# Side-chain substitutions in a nanobody against a TNase-like protein

The target is a TNase-like domain-containing protein: MCWKACFIIFLAASSHVKAECYNWPLSGEPYDGDTFAVIAPGLPDELARVSVRVRGVDAPEIKGVCVAEKEVAIRARDYAKEWLSGGYEICGPEWGKYGGRVVADVVQESRNLAQDLIVRGLGREYNGGARKGWCDE

The starting nanobody, numbered sequentially like the target, is: QVQLQESGGGLVQAGGSLRLSCAASERIERILKMGWYRQAPGKEREFVATITSGGSTNYADSVKGRFTISRDNAKNTVYLQMNSLKPEDTAVYYCAARVLRGGRLTAYWGQGTQVTVSS

Modelled complex:
Amino acid sequence: MCWKACFIIFLAASSHVKAECYNWPLSGEPYDGDTFAVIAPGLPDELARVSVRVRGVDAPEIKGVCVAEKEVAIRARDYAKEWLSGGYEICGPEWGKYGGRVVADVVQESRNLAQDLIVRGLGREYNGGARKGWCDE
Amino acid sequence: QVQLQESGGGLVQAGGSLRLSCAASERIERILKMGWYRQAPGKEREFVATITSGGSTNYADSVKGRFTISRDNAKNTVYLQMNSLKPEDTAVYYCAARVLRGGRLTAYWGQGTQVTVSS
Repeated sequence: MCWKACFIIFLAASSHVKAECYNWPLSGEPYDGDTFAVIAPGLPDELARVSVRVRGVDAPEIKGVCVAEKEVAIRARDYAKEWLSGGYEICGPEWGKYGGRVVADVVQESRNLAQDLIVRGLGREYNGGARKGWCDE
Repeated sequence: QVQLQESGGGLVQAGGSLRLSCAASERIERILKMGWYRQAPGKEREFVATITSGGSTNYADSVKGRFTISRDNAKNTVYLQMNSLKPEDTAVYYCAARVLRGGRLTAYWGQGTQVTVSS
């Protein structure tokens, strides 16, 4: 059947379509430069809150051990807050390794939050593995 | 599709205890969040407790210190231990889950279990 062969070829060619994107609103201010919460549909109250980790970047912790980490962490969080105020989408959400969070790309048209943090020295490229400290240098 | 089955409800006197169970049809460590809601007659459904796949918990102020949410991954079950029960805890208790699968966030509800606390 021509249709079955066409479907097989078409499905193989199209099975790698881009991830879905969502524009769920913020739930409060970002926790730090690479983590924030949103309100997702289907459940009310606390279960509506979903924590989002920005894919591909590691930002310093607000409760970091040293002054240097805390200072960069504050700048990263404040940058993310302003960045997220401009309208954004959460794309390709995946189950986070540590549970309780989704990992996703966070984008505005042609801009990417992870990349914008990295180029400004407010985050480091991160693809899993060991995290470098922010206090040694 | 995830199915949730509550059990453990019943009639109990004030000051007593009950343990609710919510059995899931798939591994609970792969479910983003699970939790409990309750609905008393004539009232809106309200949040009670939640637990993430990472083990973090949160409680409504009205139940803090009396209720404990926990999980048993081996049994695919989430529990709500309810101590020092009061008549205002009388409600239908619903298990809920938020699942991430194939890039989609989906919500599921159980059918509910009745808890009645007599004075």

All structures and binding effects here are computed predictions, and experiments might show something different.

1. What does G103->S do in the binder's CDR3, where the glycine backbone hydrogen-bonds to target Y22? Predicted affinity rises, and this mutant becomes the running best. Serine keeps that bond, adds one to the backbone of target E20, and rests against target G92 and P93. Nearby, binder L105 gains a backbone bond to target Y22, while binder L100 loses touch with target V102. A small polar side chain probably helps settle CDR3 against these target loops.

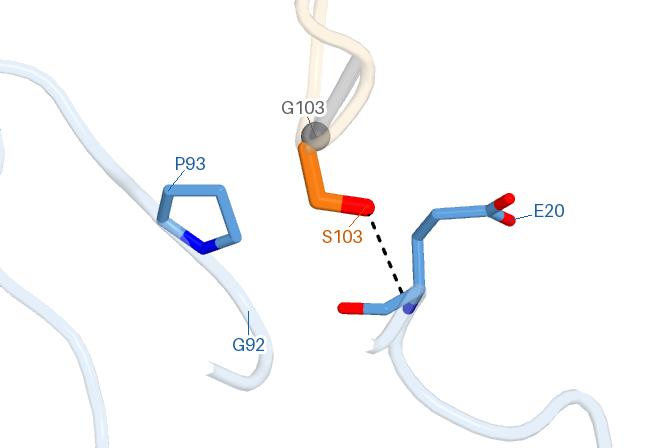
G103->S beside target E20, G92 and P93, with the old residue in gray, the new in orange and the target's residues in blue. The close-ups each come from a single predicted structure, whose polar contacts are dashed; some don't hold up in repeat predictions, and the text doesn't count them.

2. Can T106->S matter, when this CDR3 threonine has no lasting contact with the target? The mutant scores above the running best and replaces it. Serine makes no lasting contact either, but other interactions change: binder Y37 gains a hydrogen bond to the backbone of target L47, and binder K33 loses its salt bridge to target E46. The benefit may be indirect, through the shape of the loop.

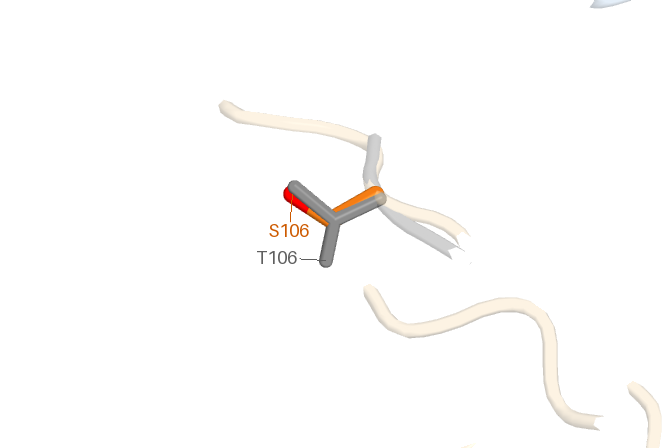
T106->S, with no target residue near enough to draw.

3. What if G35->S in CDR1 comes together with R104->Y in CDR3? The glycine grazes target L47, and the arginine forms a salt bridge with target E20. Predicted affinity falls steeply, and the running best stands. The mutant cannot be placed reliably on the target. Tyrosine removes a charge and serine may crowd a tight spot, but the pair does not tell us which matters.

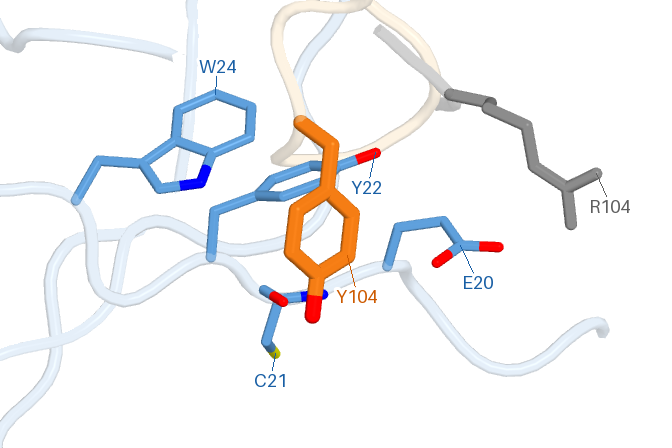
R104->Y, laid onto the earlier design's pose, with target E20, C21, Y22 and W24.

4. How does L100->D fare, given that this CDR3 leucine lies against target P93, E94 and W95? It scores far below the running best, with no dependable binding pose. Proline and tryptophan offer nonpolar rings, and glutamate is negative. A short acidic side chain would probably lose the packing while bringing like charges together.

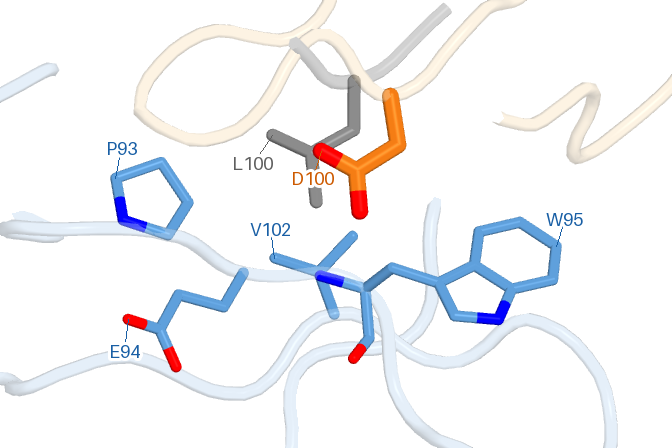
L100->D with target P93, E94, W95 and V102.

5. In CDR1, K33 hydrogen-bonds to the backbone of target E46 and R49 and leans on target L47, with its charge close to that of R49. What follows from K33->H? Predicted affinity falls a long way, and the binding geometry becomes uncertain. Histidine is shorter and mostly neutral, so it probably cannot reach the backbone carbonyls as lysine does. Any relief from charge repulsion seems too small to compensate.

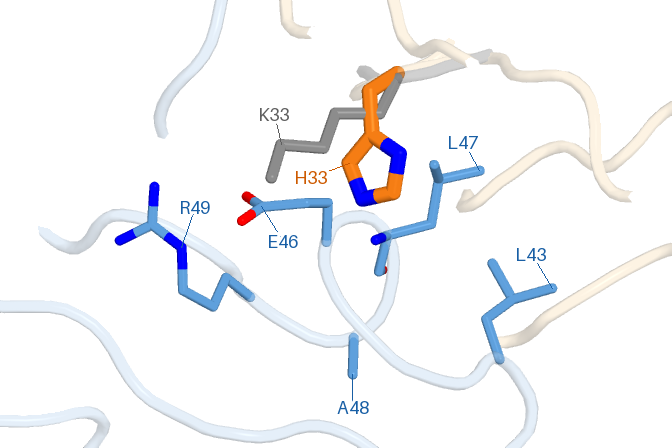
K33->H, laid onto the earlier design's pose, with target L43, E46, L47, A48 and R49.

6. What about R30->S in CDR1 with R98->L in CDR3? R30 only brushes target W95, whereas R98 hydrogen-bonds to the backbone of target A40 and P41 and contacts target A40, L43 and V50. The mutant scores above the running best, and both substitutions are carried forward. S30 still only brushes the tryptophan, but the binder shifts. Its L98 and A96 meet target L47, and its L100 regains target V102, although some hydrogen bonds are lost. Leucine plausibly suits this largely nonpolar patch better than a charged residue, though this mutant alone cannot divide the credit.

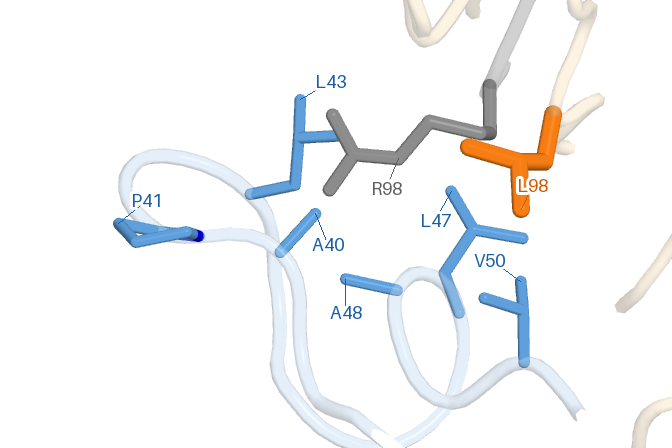
R98->L with target A40, P41, L43, L47, A48 and V50.

7. What comes of G54->T in CDR2, where the glycine lightly touches target G99 and G100? Predicted affinity is about unchanged, so the running best stays. Threonine settles against target G99, while binder S53 loses its hydrogen bond to the backbone of target G100. The gain and the loss may cancel.

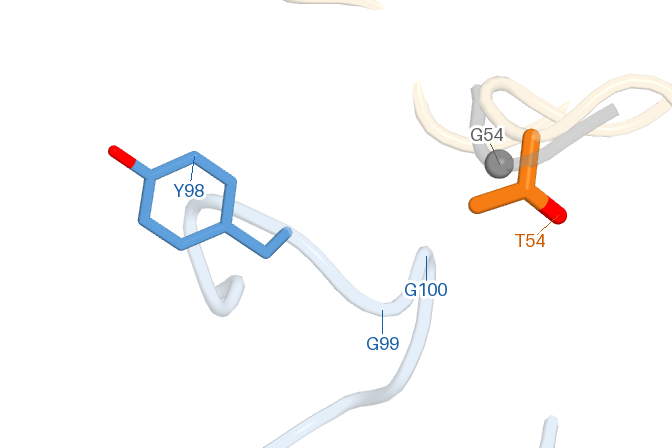
G54->T with target Y98, G99 and G100.

8. Binder L98 now rests on target L47, so how does the larger side chain of L98->W compare? This mutant scores far below the running best and has no trustworthy pose. Tryptophan is also hydrophobic, which points to size or shape as the likely problem. Its rigid double ring may not fit where leucine does.

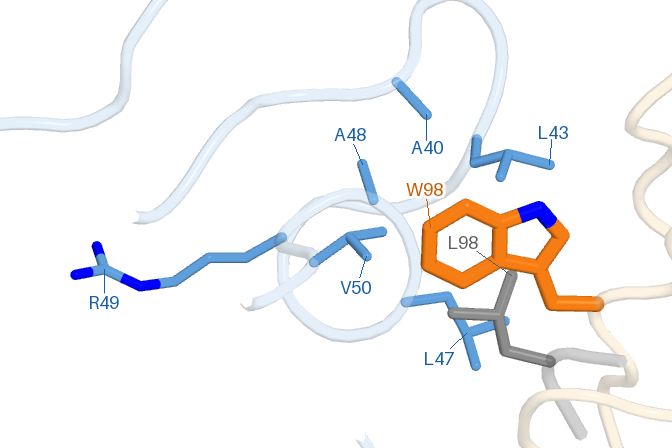
L98->W with target A40, L43, L47, A48, R49 and V50.

9. What happens when L98->A and S103->G shorten two CDR3 residues? The leucine contacts target L47, while the serine sits against target P93 and hydrogen-bonds to its backbone and to target Y22. Predicted affinity falls, and neither substitution is kept. Alanine still reaches target L47, and binder L105 and A107 pick up target L43. Glycine keeps the backbone bond to target Y22 but loses both interactions with P93. That loss, the smaller nonpolar surface at binder position 98, or both could be responsible.

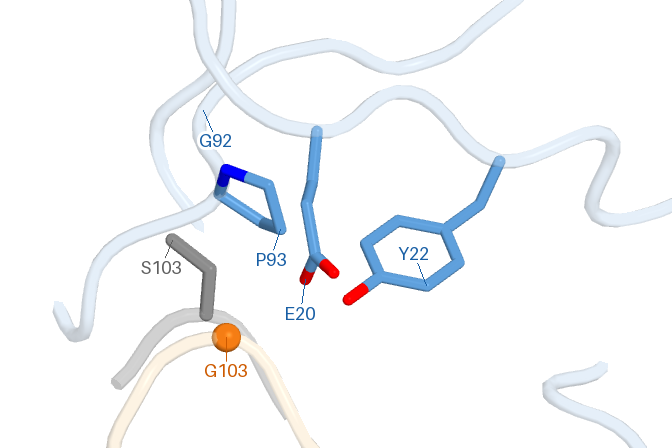
S103->G with target E20, Y22, G92 and P93.

10. Where does K33->D with G54->Q land? The lysine bonds to the backbone of target E46 and R49 and contacts L47, while the glycine skims target G99 and G100. The pair scores far below the running best, and no clear binding arrangement emerges. Aspartate is the likelier cause, since it cannot donate lysine's hydrogen bonds and would put a negative charge near target E46. It is not tested alone, however.

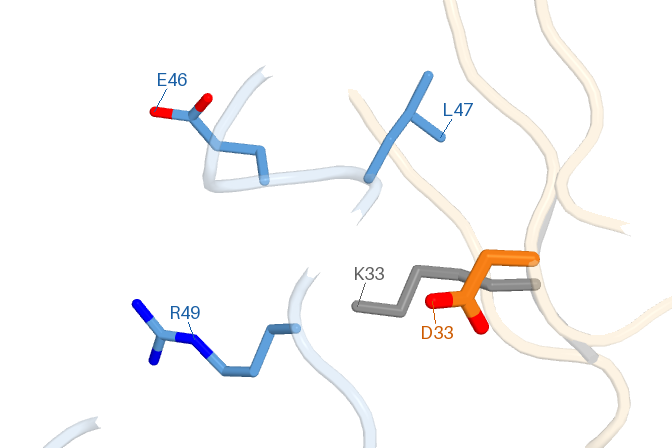
K33->D with target E46, L47 and R49.

11. What does L98->E do, putting an acid in place of the binder leucine that meets target L47? Predicted affinity falls sharply. Glutamate still touches that target residue, but binder A96 no longer does. Keeping a contact need not keep its benefit: a carboxylate on a nonpolar surface probably gives up water and gets little in return.

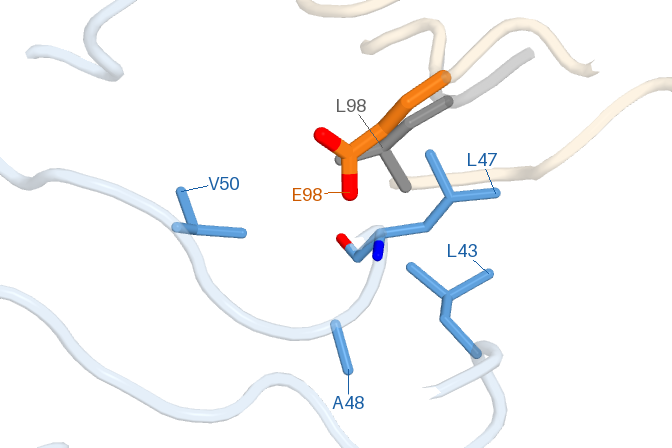
L98->E with target L43, L47, A48 and V50.

12. And L98->R, which exchanges the same leucine on target L47 for the starting arginine? It scores below the running best. Arginine recovers its hydrogen bonds to the backbone of target A40 and P41, but binder A96 loses target L47, binder L100 loses target V102, and binder S103 loses its bond to target P93. Because binder S30 stays in place, this mutant isolates the advantage of leucine. Its nonpolar fit, and the seating it allows the rest of CDR3, appear to outweigh arginine's hydrogen bonds.

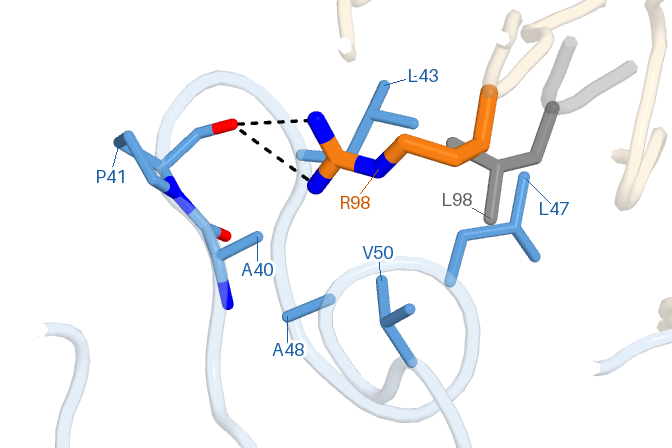
L98->R with target A40, P41, L43, L47, A48 and V50.

13. Binder L100 contacts target P93, E94, W95 and V102, so what does a positive charge do there, through L100->R? Predicted affinity falls far below that of the running best. Of those partners, arginine keeps only W95. The binder moves and makes some new contacts, but its L32 leaves target G100 and V102. With both aspartate and arginine faring badly, this patch seems to favor nonpolar packing, despite the nearby glutamate.

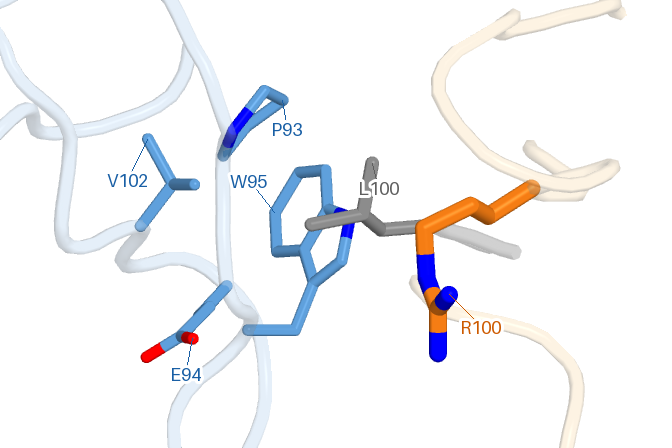
L100->R with target P93, E94, W95 and V102.

14. What should we expect from I31->D in CDR1 with R104->L in CDR3? The isoleucine just reaches target W95, and the arginine now only grazes target Y22. The mutant scores below the running best. Both new residues keep those faint contacts, but binder L100 loses target V102 and binder S103 loses its bond to the backbone of target P93. Either substitution might disturb how CDR3 sits.

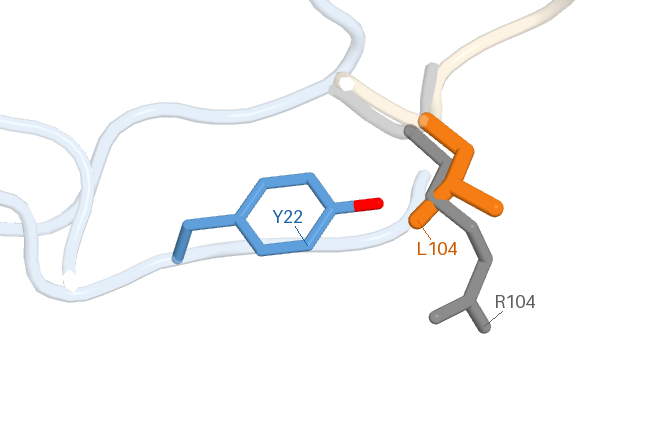
R104->L with target Y22.

15. How do K33->L and S103->G behave together? The binder's lysine bonds to the backbone of target E46 and R49 and lies against L47, and its serine engages target Y22 and P93. Predicted affinity falls heavily, leaving no reliable pose to inspect. Leucine offers a hydrocarbon chain but no side-chain hydrogen bonds, which fits the idea that lysine's amino group matters. The loss of the serine may contribute too.

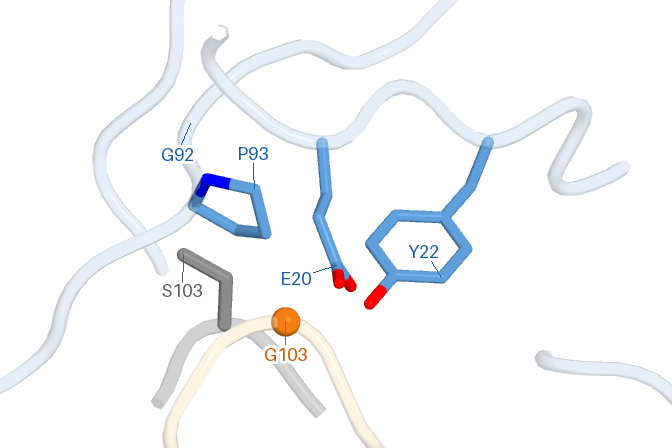
S103->G, laid onto the earlier design's pose, with target E20, Y22, G92 and P93.

16. What does R104->S do by itself, when this binder arginine has only a glancing contact with target Y22? The mutant scores far below the running best. Serine touches the tyrosine just as lightly, while hydrogen bonds disappear between binder N58 and target E46 and between binder S103 and target P93. The contacts at position 104 do not explain so large a fall. Arginine may support the loop's shape or provide longer-range attraction.

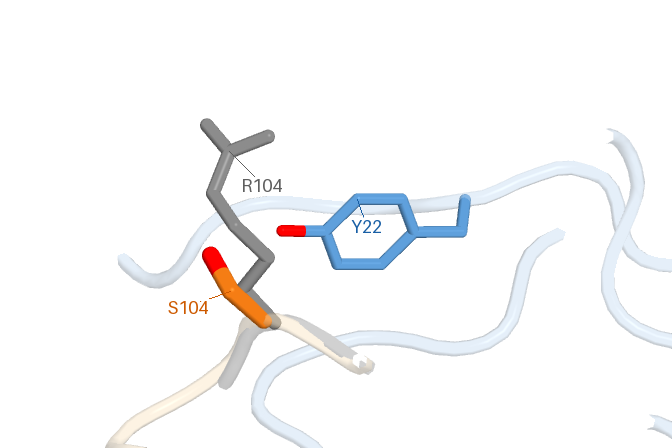
R104->S with target Y22.

17. What is the effect of T52->Q with G54->Q, at CDR2 positions that both skim target G99 and G100? The mutant scores about level with the running best, which is retained. Q52 brushes target G100 and Q54 rests on target G99, while binder S53 loses its bond to the target backbone and binder L32 loses target V102. As with threonine at position 54, larger side chains seem only to trade one contact for another.

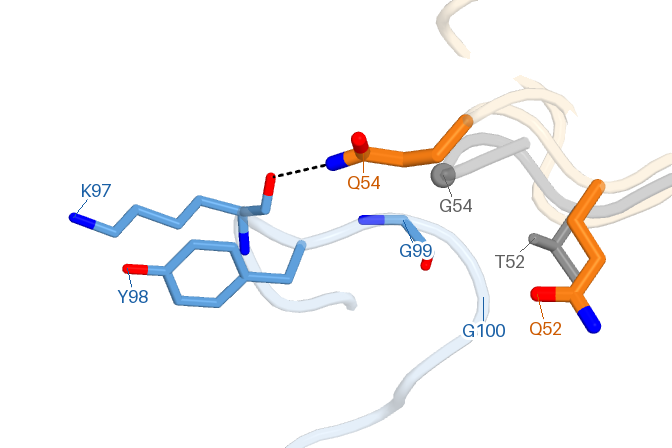
T52->Q and G54->Q with target K97, Y98, G99 and G100.

The best design overall is mutant 6, which carries R30->S, R98->L, G103->S and T106->S. It scores far above the start, and its interface is predicted with confidence.

Its sequence is: QVQLQESGGGLVQAGGSLRLSCAASERIESILKMGWYRQAPGKEREFVATITSGGSTNYADSVKGRFTISRDNAKNTVYLQMNSLKPEDTAVYYCAALVLRGSRLSAYWGQGTQVTVSS

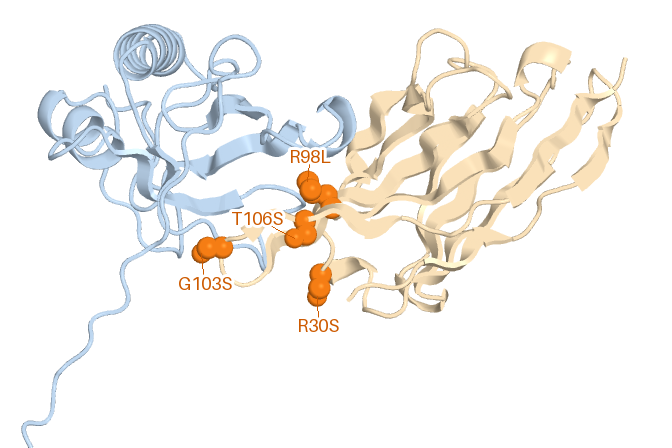
The whole final complex, with the target in pale blue, the binder in pale orange and the side chains that differ from the start as orange spheres.

What, then, does this target want from a binder? The predictions favor medium-sized nonpolar side chains in CDR3, with L98 on target L47 and L100 across target P93, E94, W95 and V102. They also favor hydrogen-bond donors that reach the target's backbone: a long lysine at binder position 33 for target E46 and R49, and a small serine at binder position 103 for target P93. Arginine is preferred at binder position 104 and serine at 106, although direct contacts explain neither. Binder L32, S53, N58 and L105 add to the interface, as do A96 and the framework residues Y37, F47 and W109 around target P44, E46 and L47, but none of these is varied.

The predictions argue against a charge of either sign at binder positions 98 and 100, a bulky ring at 98, and replacing K33 or R104. The larger polar residues tried at binder positions 52 and 54 are tolerated, but bring no gain in predicted affinity.